Side-chain replacements in a minibinder against a bacterial nucleotidyl transferase domain protein

Target, a polymerase nucleotidyl transferase domain-containing protein: MMRDRNLIKIKKVIESIFPKCRIILFGSKVRGDADELSDYDILVIVKQNLSIKEKRYYASFIQKKLADIPLDVIVKTEMDIPEHLKRVESVVKEAIKMGVVI

Starting binder, 88 residues: NLRNLAFDVDRLIRLLERGGFAALRAYFREHPRARRSAGRALGPRYAAFLQQLVTDGVEDMDPAEIEEDEEELLAALRALRERIEAAQ

Predicted starting complex, target first:
């Protein structure tokens, strides 16, 4: 798992922005159906409150810093999570239930 | 990179012109590879926006800004179309 050099870089970049966050890998890389073209699906759960535009800004910033990695980033706060867990279908819920903390 | 795009830029333009963010979201929910490919082609800001659009829906958007944001994305898609055509 931590032999993946891309995951090491992803974790380091995200932690430089949010030192106290949870980083969850999910999607095809976790399910085992990934190929060479598959994205790293990443959920970042941060402790501080963020507006909708701030969540988007930080997702964009992370994407930009990691432009050489096929990356799909979701930024959420801890306060966002309960609502997503209640949904019938939610990518955030999938990440929490089936993902791997990195 | 503008090679091996998993989307039809003219279709995305039509969806946005005819049905706004709601139509675009509905399409990208059913075509996640197209969404990711479009995001990579448009750049990190739009990659983050499209992910948020699909994940959160239009209900989380500021209603006062929706029309302006739709016009901005439409302009970006039209500029992307020109870049794709120039690369062929």
């Amino acid at each position: 798992m931590m032999r993946d050099r891309n995951l090491i870089k992803i974790k380091k970049v995200i932690e430089s922005i949010f030192p106290k966050c949870r980083i969850i890998l999910f999607g095809s890389k976790v399910r085992g159906d990934a190929d060479e073209l598959s994205d790293y699906d990443i959920l970042v759960i941060v402790k501080q409150n963020l507006s909708i535009k701030e969540k988007r800004y930080y997702a964009s910033f992370i994407q930009k810093k990691l432009a050489d990695i096929p990356l799909d980033v979701i930024v959420k706060t801890e306060m966002d999570i309960p609502e997503h867990l209640k949904r019938v279908e939610s990518v955030v819920k999938e990440a929490i239930k089936m993902g791997v903390v990195i | 990179n503008l090679r091996n795009l998993a989307f039809d830029v003219d279709r995305l333009i039509r969806l946005l012109e005819r049905g706004g963010f709601a139509a675009l979201r509905a399409y990208f929910r059913e075509h996640p590879r197209a969404r990711r490919s479009a995001g990579r082609a448009l750049g990190p800001r739009y990659a983050a926006f499209l992910q948020q659009l699909v994940t959160d829906g239009v209900e989380d958007m500021d209603p006062a800004e929706i029309e302006e944001d739709e016009e901005e994305l439409l302009a970006a898609l039209r500029a992307l179309r020109e870049r794709i055509e120039a690369a062929q």

The site has an acidic side, with the target's D39 in a loop and D72 in a strand, and a largely basic side, with its K53, R56, K76 and R87. Its I52, A59 and I74 offer nonpolar surface. The binder's third helix faces the aspartates, while its fourth runs along the target helix carrying R56 and S60. All structures and outcomes here are computed, so the effect of each replacement is a prediction rather than a measurement.

Replacement positions refer to the binder. Each variant is made from the current lead, initially the starting design, and compared with it.

1. With R to A at position 14, the modelled interface improves. This residue sits in the first helix and has no consistent contact with the target in either form, so the contacts do not explain the gain. The variant becomes the current lead.

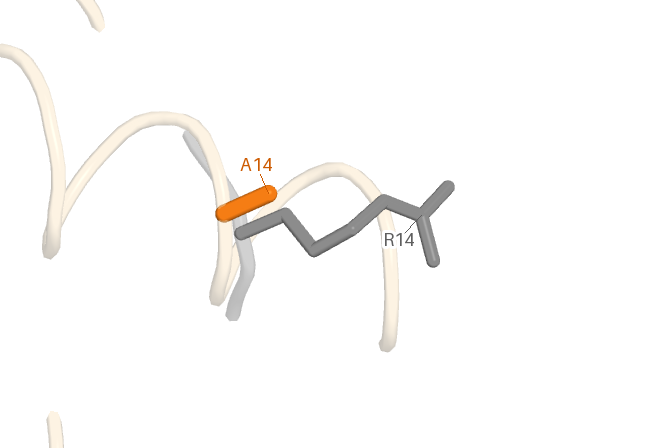
R to A at position 14, with no target residue near enough to draw; in the close-ups, old side chains are gray, new ones orange and target residues blue. Each close-up shows one of several predicted models, with close polar atoms joined by dashes; the description keeps to bonds found in a majority of the models.

2. Q to L at position 52, in the fourth helix, ranks far worse. The glutamine lies against the target's I52 and R56, hydrogen bonding to the backbone of the first and also to the second. Leucine has similar bulk but cannot make those bonds, which may be why the variant has no reliable predicted placement on the target.

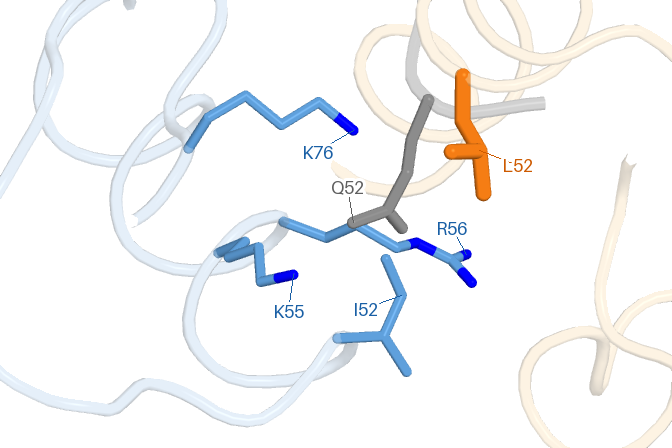
Q to L at position 52, with the target's I52, K55, R56 and K76.

3. After R to A at position 36, the modelled interface deteriorates sharply. This third-helix arginine rests against the target's D39 and forms a salt bridge with it. Alanine offers neither the reach nor the charge, and how the binder docks becomes uncertain.

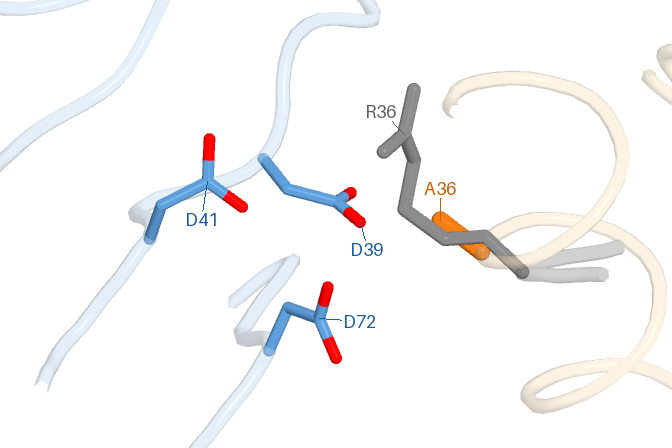
R to A at position 36, with the target's D39, D41 and D72.

4. Together, F to M at position 49 and Q to Y at position 52 rank far worse. In the current lead, both fourth-helix residues lie against the target's R56, and the glutamine supplies its two hydrogen bonds. A bulky tyrosine may be unable to reproduce these, but the variant yields no dependable arrangement, and the two effects cannot be separated.

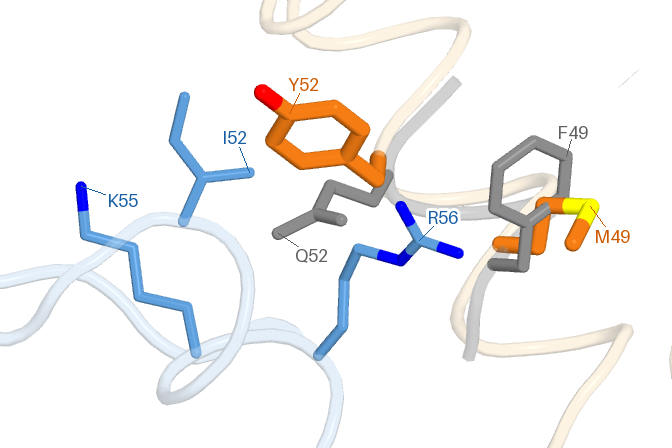
Q to Y at position 52 and F to M at position 49, with the target's I52, K55 and R56.

5. The variant with R to T at position 40 is predicted to bind much more weakly. One turn along from the binder's R36, this arginine makes a second salt bridge to the target's D39. Threonine is short and neutral, and no convincing complex emerges, suggesting that one positive partner for this aspartate is not enough.

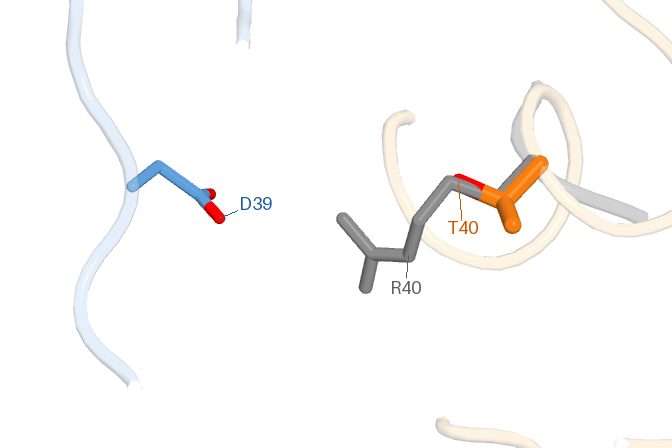
R to T at position 40, with the target's D39.

6. A to K at position 48 ranks far worse. The alanine, in the fourth helix, nestles against the target's R56, A59 and S60. The variant cannot be placed with confidence, plausibly because lysine needs much more room and brings a positive charge close to that arginine.

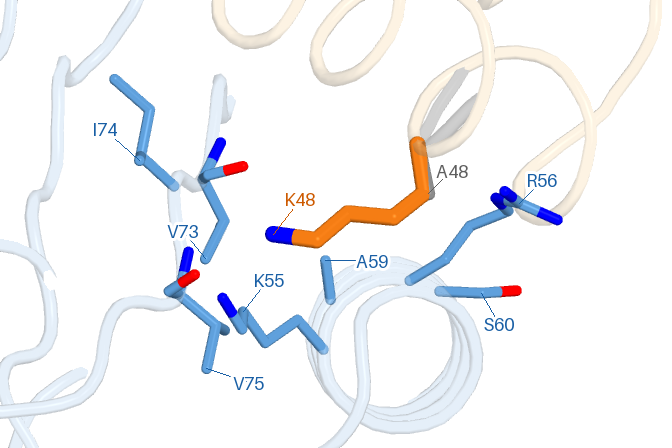
A to K at position 48, laid onto the earlier design's pose, with target residues including R56, A59, S60 and I74.

7. With A to V at position 48, the modelled interface deteriorates severely, again leaving no trustworthy docking. Valine adds just two methyl groups and no charge, so size alone seems enough to upset the close fit against the target's R56, A59 and S60. Its branched shape is also less suited to a helix.

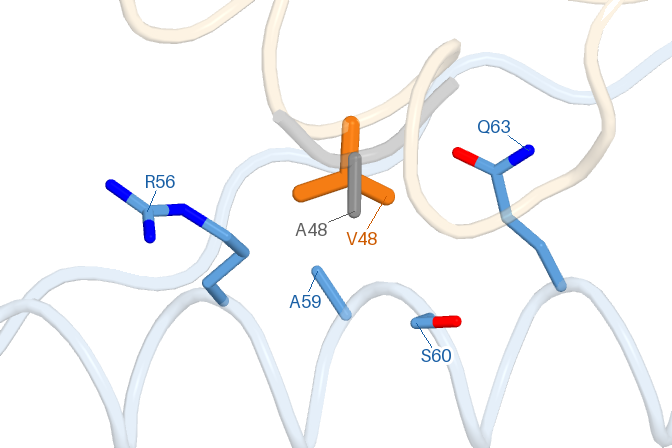
A to V at position 48, with the target's R56, A59, S60 and Q63.

8. R to K at position 36 ranks about the same. Lysine keeps the packing and salt bridge with the target's D39, adds a bridge to D41 and lies against D72, while the binder's P44 loses a backbone hydrogen bond to the target's S60. Set beside the alanine result, this suggests that a long, positive side chain is what counts. The current lead keeps its arginine.

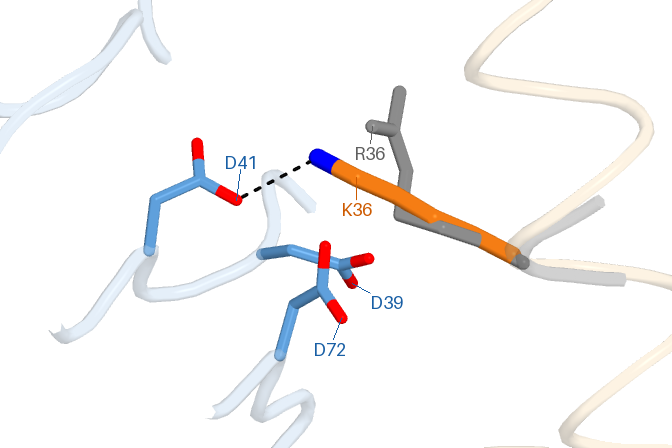
R to K at position 36, with the target's D39, D41 and D72.

9. Combining A to D at position 48 with T to Y at position 55 gives a variant that ranks far worse and has no clear binding geometry. Aspartate puts bulk and charge into the alanine's snug spot. Tyrosine puts a large ring further along the fourth helix, where the threonine's backbone hydrogen bonds to the target's R87. Either replacement could be responsible.

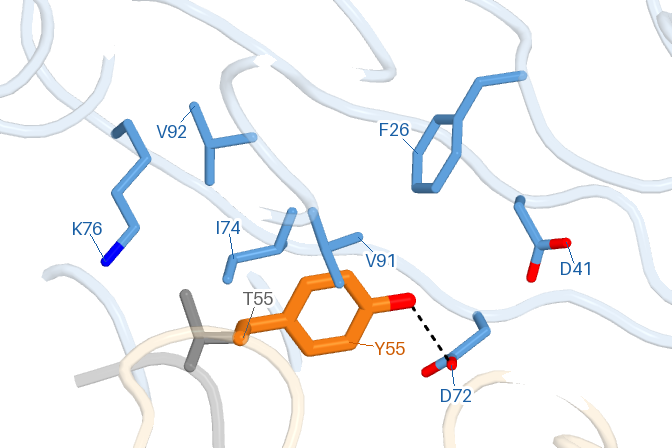
T to Y at position 55, with target residues including I74, K76, V91 and V92.

10. Q to N at position 51, in the fourth helix, is predicted to bind more weakly. The glutamine hydrogen bonds to the backbone of the target's V73 and packs against I74. Asparagine keeps that bond and makes one to D72, but loses the I74 contact, and the bond from the binder's P44 to the target's S60 also goes. The shorter side chain probably covers this strand less well.

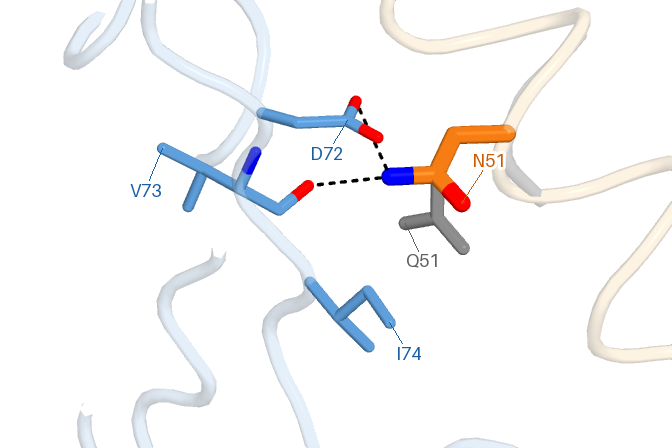
Q to N at position 51, with the target's D72, V73 and I74.

11. For R to M at position 36, the modelled interface deteriorates markedly. Methionine is long and flexible but cannot form the salt bridge to the target's D39, and the binder's placement becomes unreliable. Since lysine is tolerated, the missing charge is the likely cause.

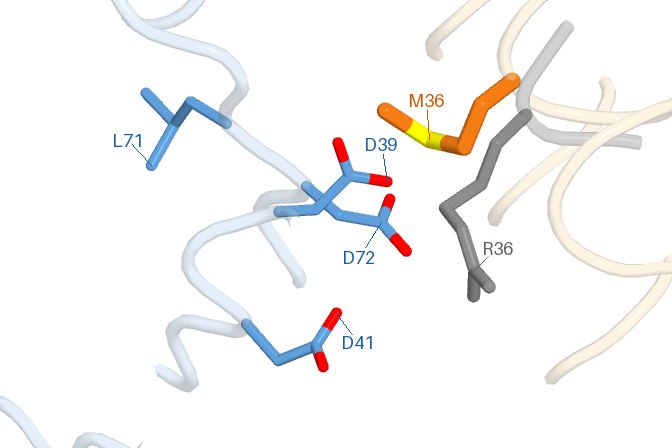
R to M at position 36, with the target's D39, D41, L71 and D72.

12. T to D at position 55 ranks far worse, with no credible docked structure. The threonine's hydrogen bond to the target's R87 uses backbone atoms, which aspartate also has, so that contact does not explain the result. One possibility is that a charged group sits poorly near the target's nonpolar I74, V91 and V92.

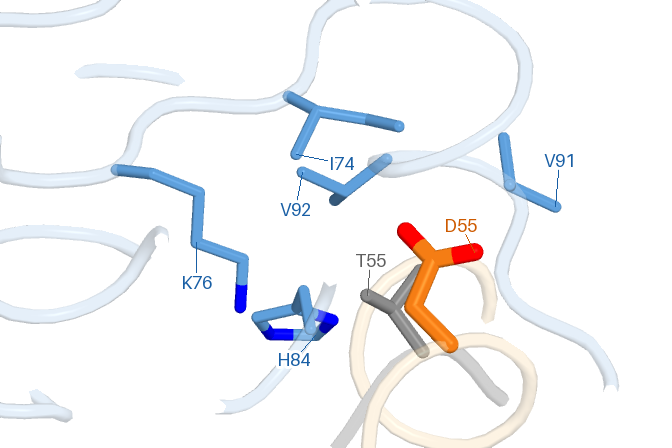
T to D at position 55, with the target's I74, K76, H84, V91 and V92.

13. A variant carrying R to P at position 36 and E to L at position 65 is predicted to bind far more weakly. The replacements remove the charges behind two salt bridges, one to the target's D39 and one from the binder's fifth helix to the target's K53. Proline may also distort the third helix. The docking is uncertain, and the leucine's own effect is unknown.

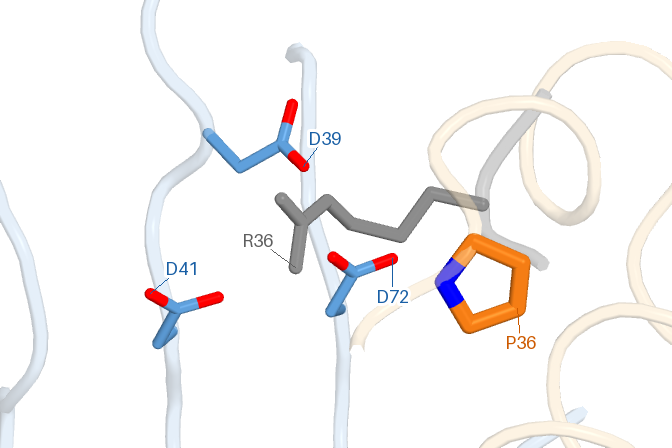
R to P at position 36, with the target's D39, D41 and D72.

14. With Q to H at position 52, the design ranks far worse and finds no well-defined position on the target. Histidine can hydrogen bond, but its rigid ring presumably cannot meet both the target's I52 backbone and R56 as the glutamine does. Taken with the leucine result, this points to a need for both polarity and the appropriate shape.

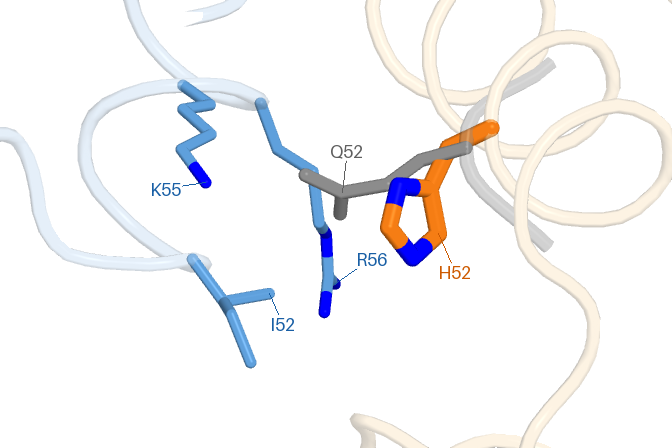
Q to H at position 52, with the target's I52, K55 and R56.

15. F to L at position 49 improves the modelled interface. Leucine packs against the target's R56, as phenylalanine does. Elsewhere, the binder's D60 gains a salt bridge to the target's R87 and its D69 gains one to R56, while its P44 loses the bond to S60. The smaller side chain may let these charges settle closer together. This variant is the new current lead.

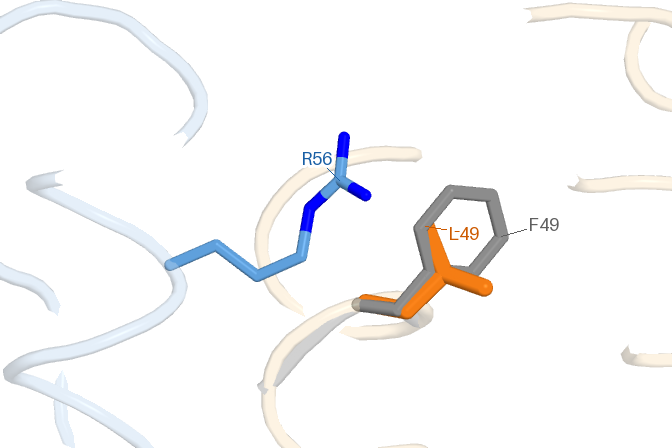
F to L at position 49, with the target's R56.

16. D to G at position 60, in the loop after the fourth helix, ranks better. The aspartate's salt bridge to the target's R87 disappears, and glycine only grazes the target's I52. The binder's E59 takes over the bridge, while its E65 loses the one to the target's K53. These exchanges do not clearly explain the gain, though glycine may ease the loop's turn. The replacement is carried forward.

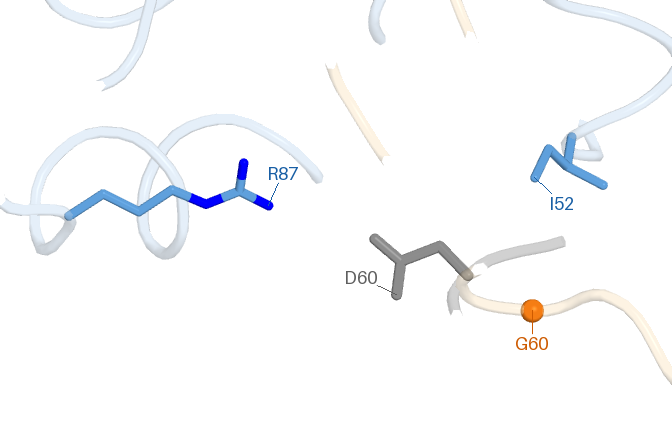
D to G at position 60, with the target's I52 and R87.

17. With Q to R at position 51 and M to Q at position 61, the binder is predicted to bind more tightly. Arginine keeps the packing on the target's I74 and turns a hydrogen bond with D72 into a salt bridge. In the loop, glutamine lies against the target's I52 as methionine does. The binder's D56 gains a hydrogen bond to the target's H84, while its Q52 stops packing on R56 and its E59 loses the R87 bridge. The new charge pair is a plausible cause, but neither replacement is tested alone. Both enter the current lead.

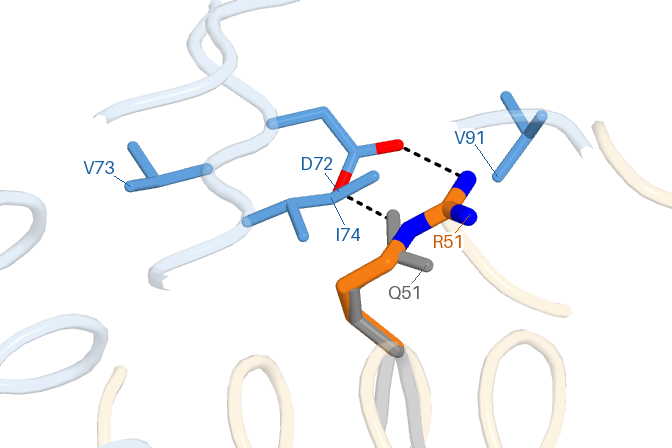
Q to R at position 51, with the target's D72, V73, I74 and V91.

18. D to S at position 56, in the fourth helix, ranks far worse. The aspartate forms a salt bridge with the target's K76 and a hydrogen bond with H84. Serine manages only a hydrogen bond to K76, and although the binder's Q52 regains its packing on the target's R56, that apparently cannot make up for the lost charge pair and histidine contact.

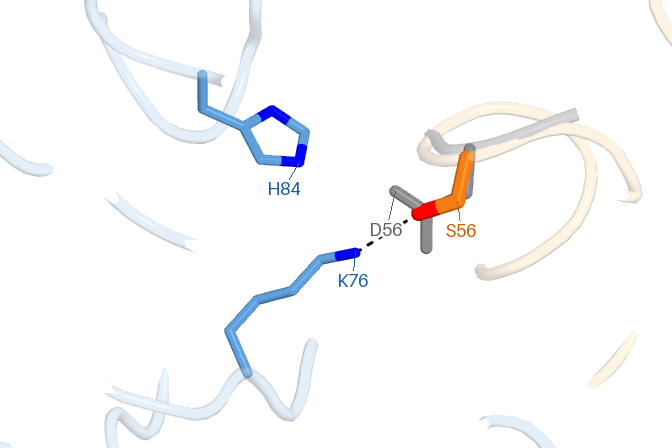
D to S at position 56, with the target's K76 and H84.

The best design overall is variant 17, which carries A14, L49, R51, G60 and Q61. It ranks far better than the starting design, and its interface is predicted with confidence.

Final sequence: NLRNLAFDVDRLIALLERGGFAALRAYFREHPRARRSAGRALGPRYAALLRQLVTDGVEGQDPAEIEEDEEELLAALRALRERIEAAQ

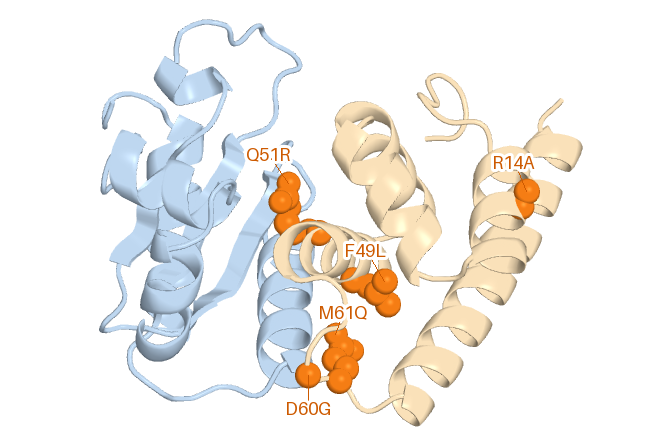
The whole final complex, with the target pale blue, the binder pale orange and side chains that differ from the start as orange spheres.

Against this target, the predictions favor a binder that matches the charges on both sides of the site. Facing the target's D39, D41 and D72, they favor long, positive side chains: arginine or lysine at binder position 36 and arginine at 40. The binder's R35 and R51 also pair with D72, although 35 is never varied and R51 arrives with a second replacement. On the basic side, they favor aspartate at binder position 56 for the target's K76 and H84, while the binder's untested D69 pairs with K53 and R56.

Along the fourth helix, the preferred fit is a tiny alanine at 48, leucine over phenylalanine at 49, a side chain at 51 long enough to cover the target's I74, and glutamine at 52 for its hydrogen bonds. Threonine is best kept at 55, where it packs on the target's V91 in the final model, and glycine is preferred to aspartate at loop position 60. The predictions argue against removing the charge at 36, 40 or 56, enlarging 48, shortening 51, exchanging the glutamine at 52 for a nonpolar or ring-shaped residue, and placing an aspartate at 55.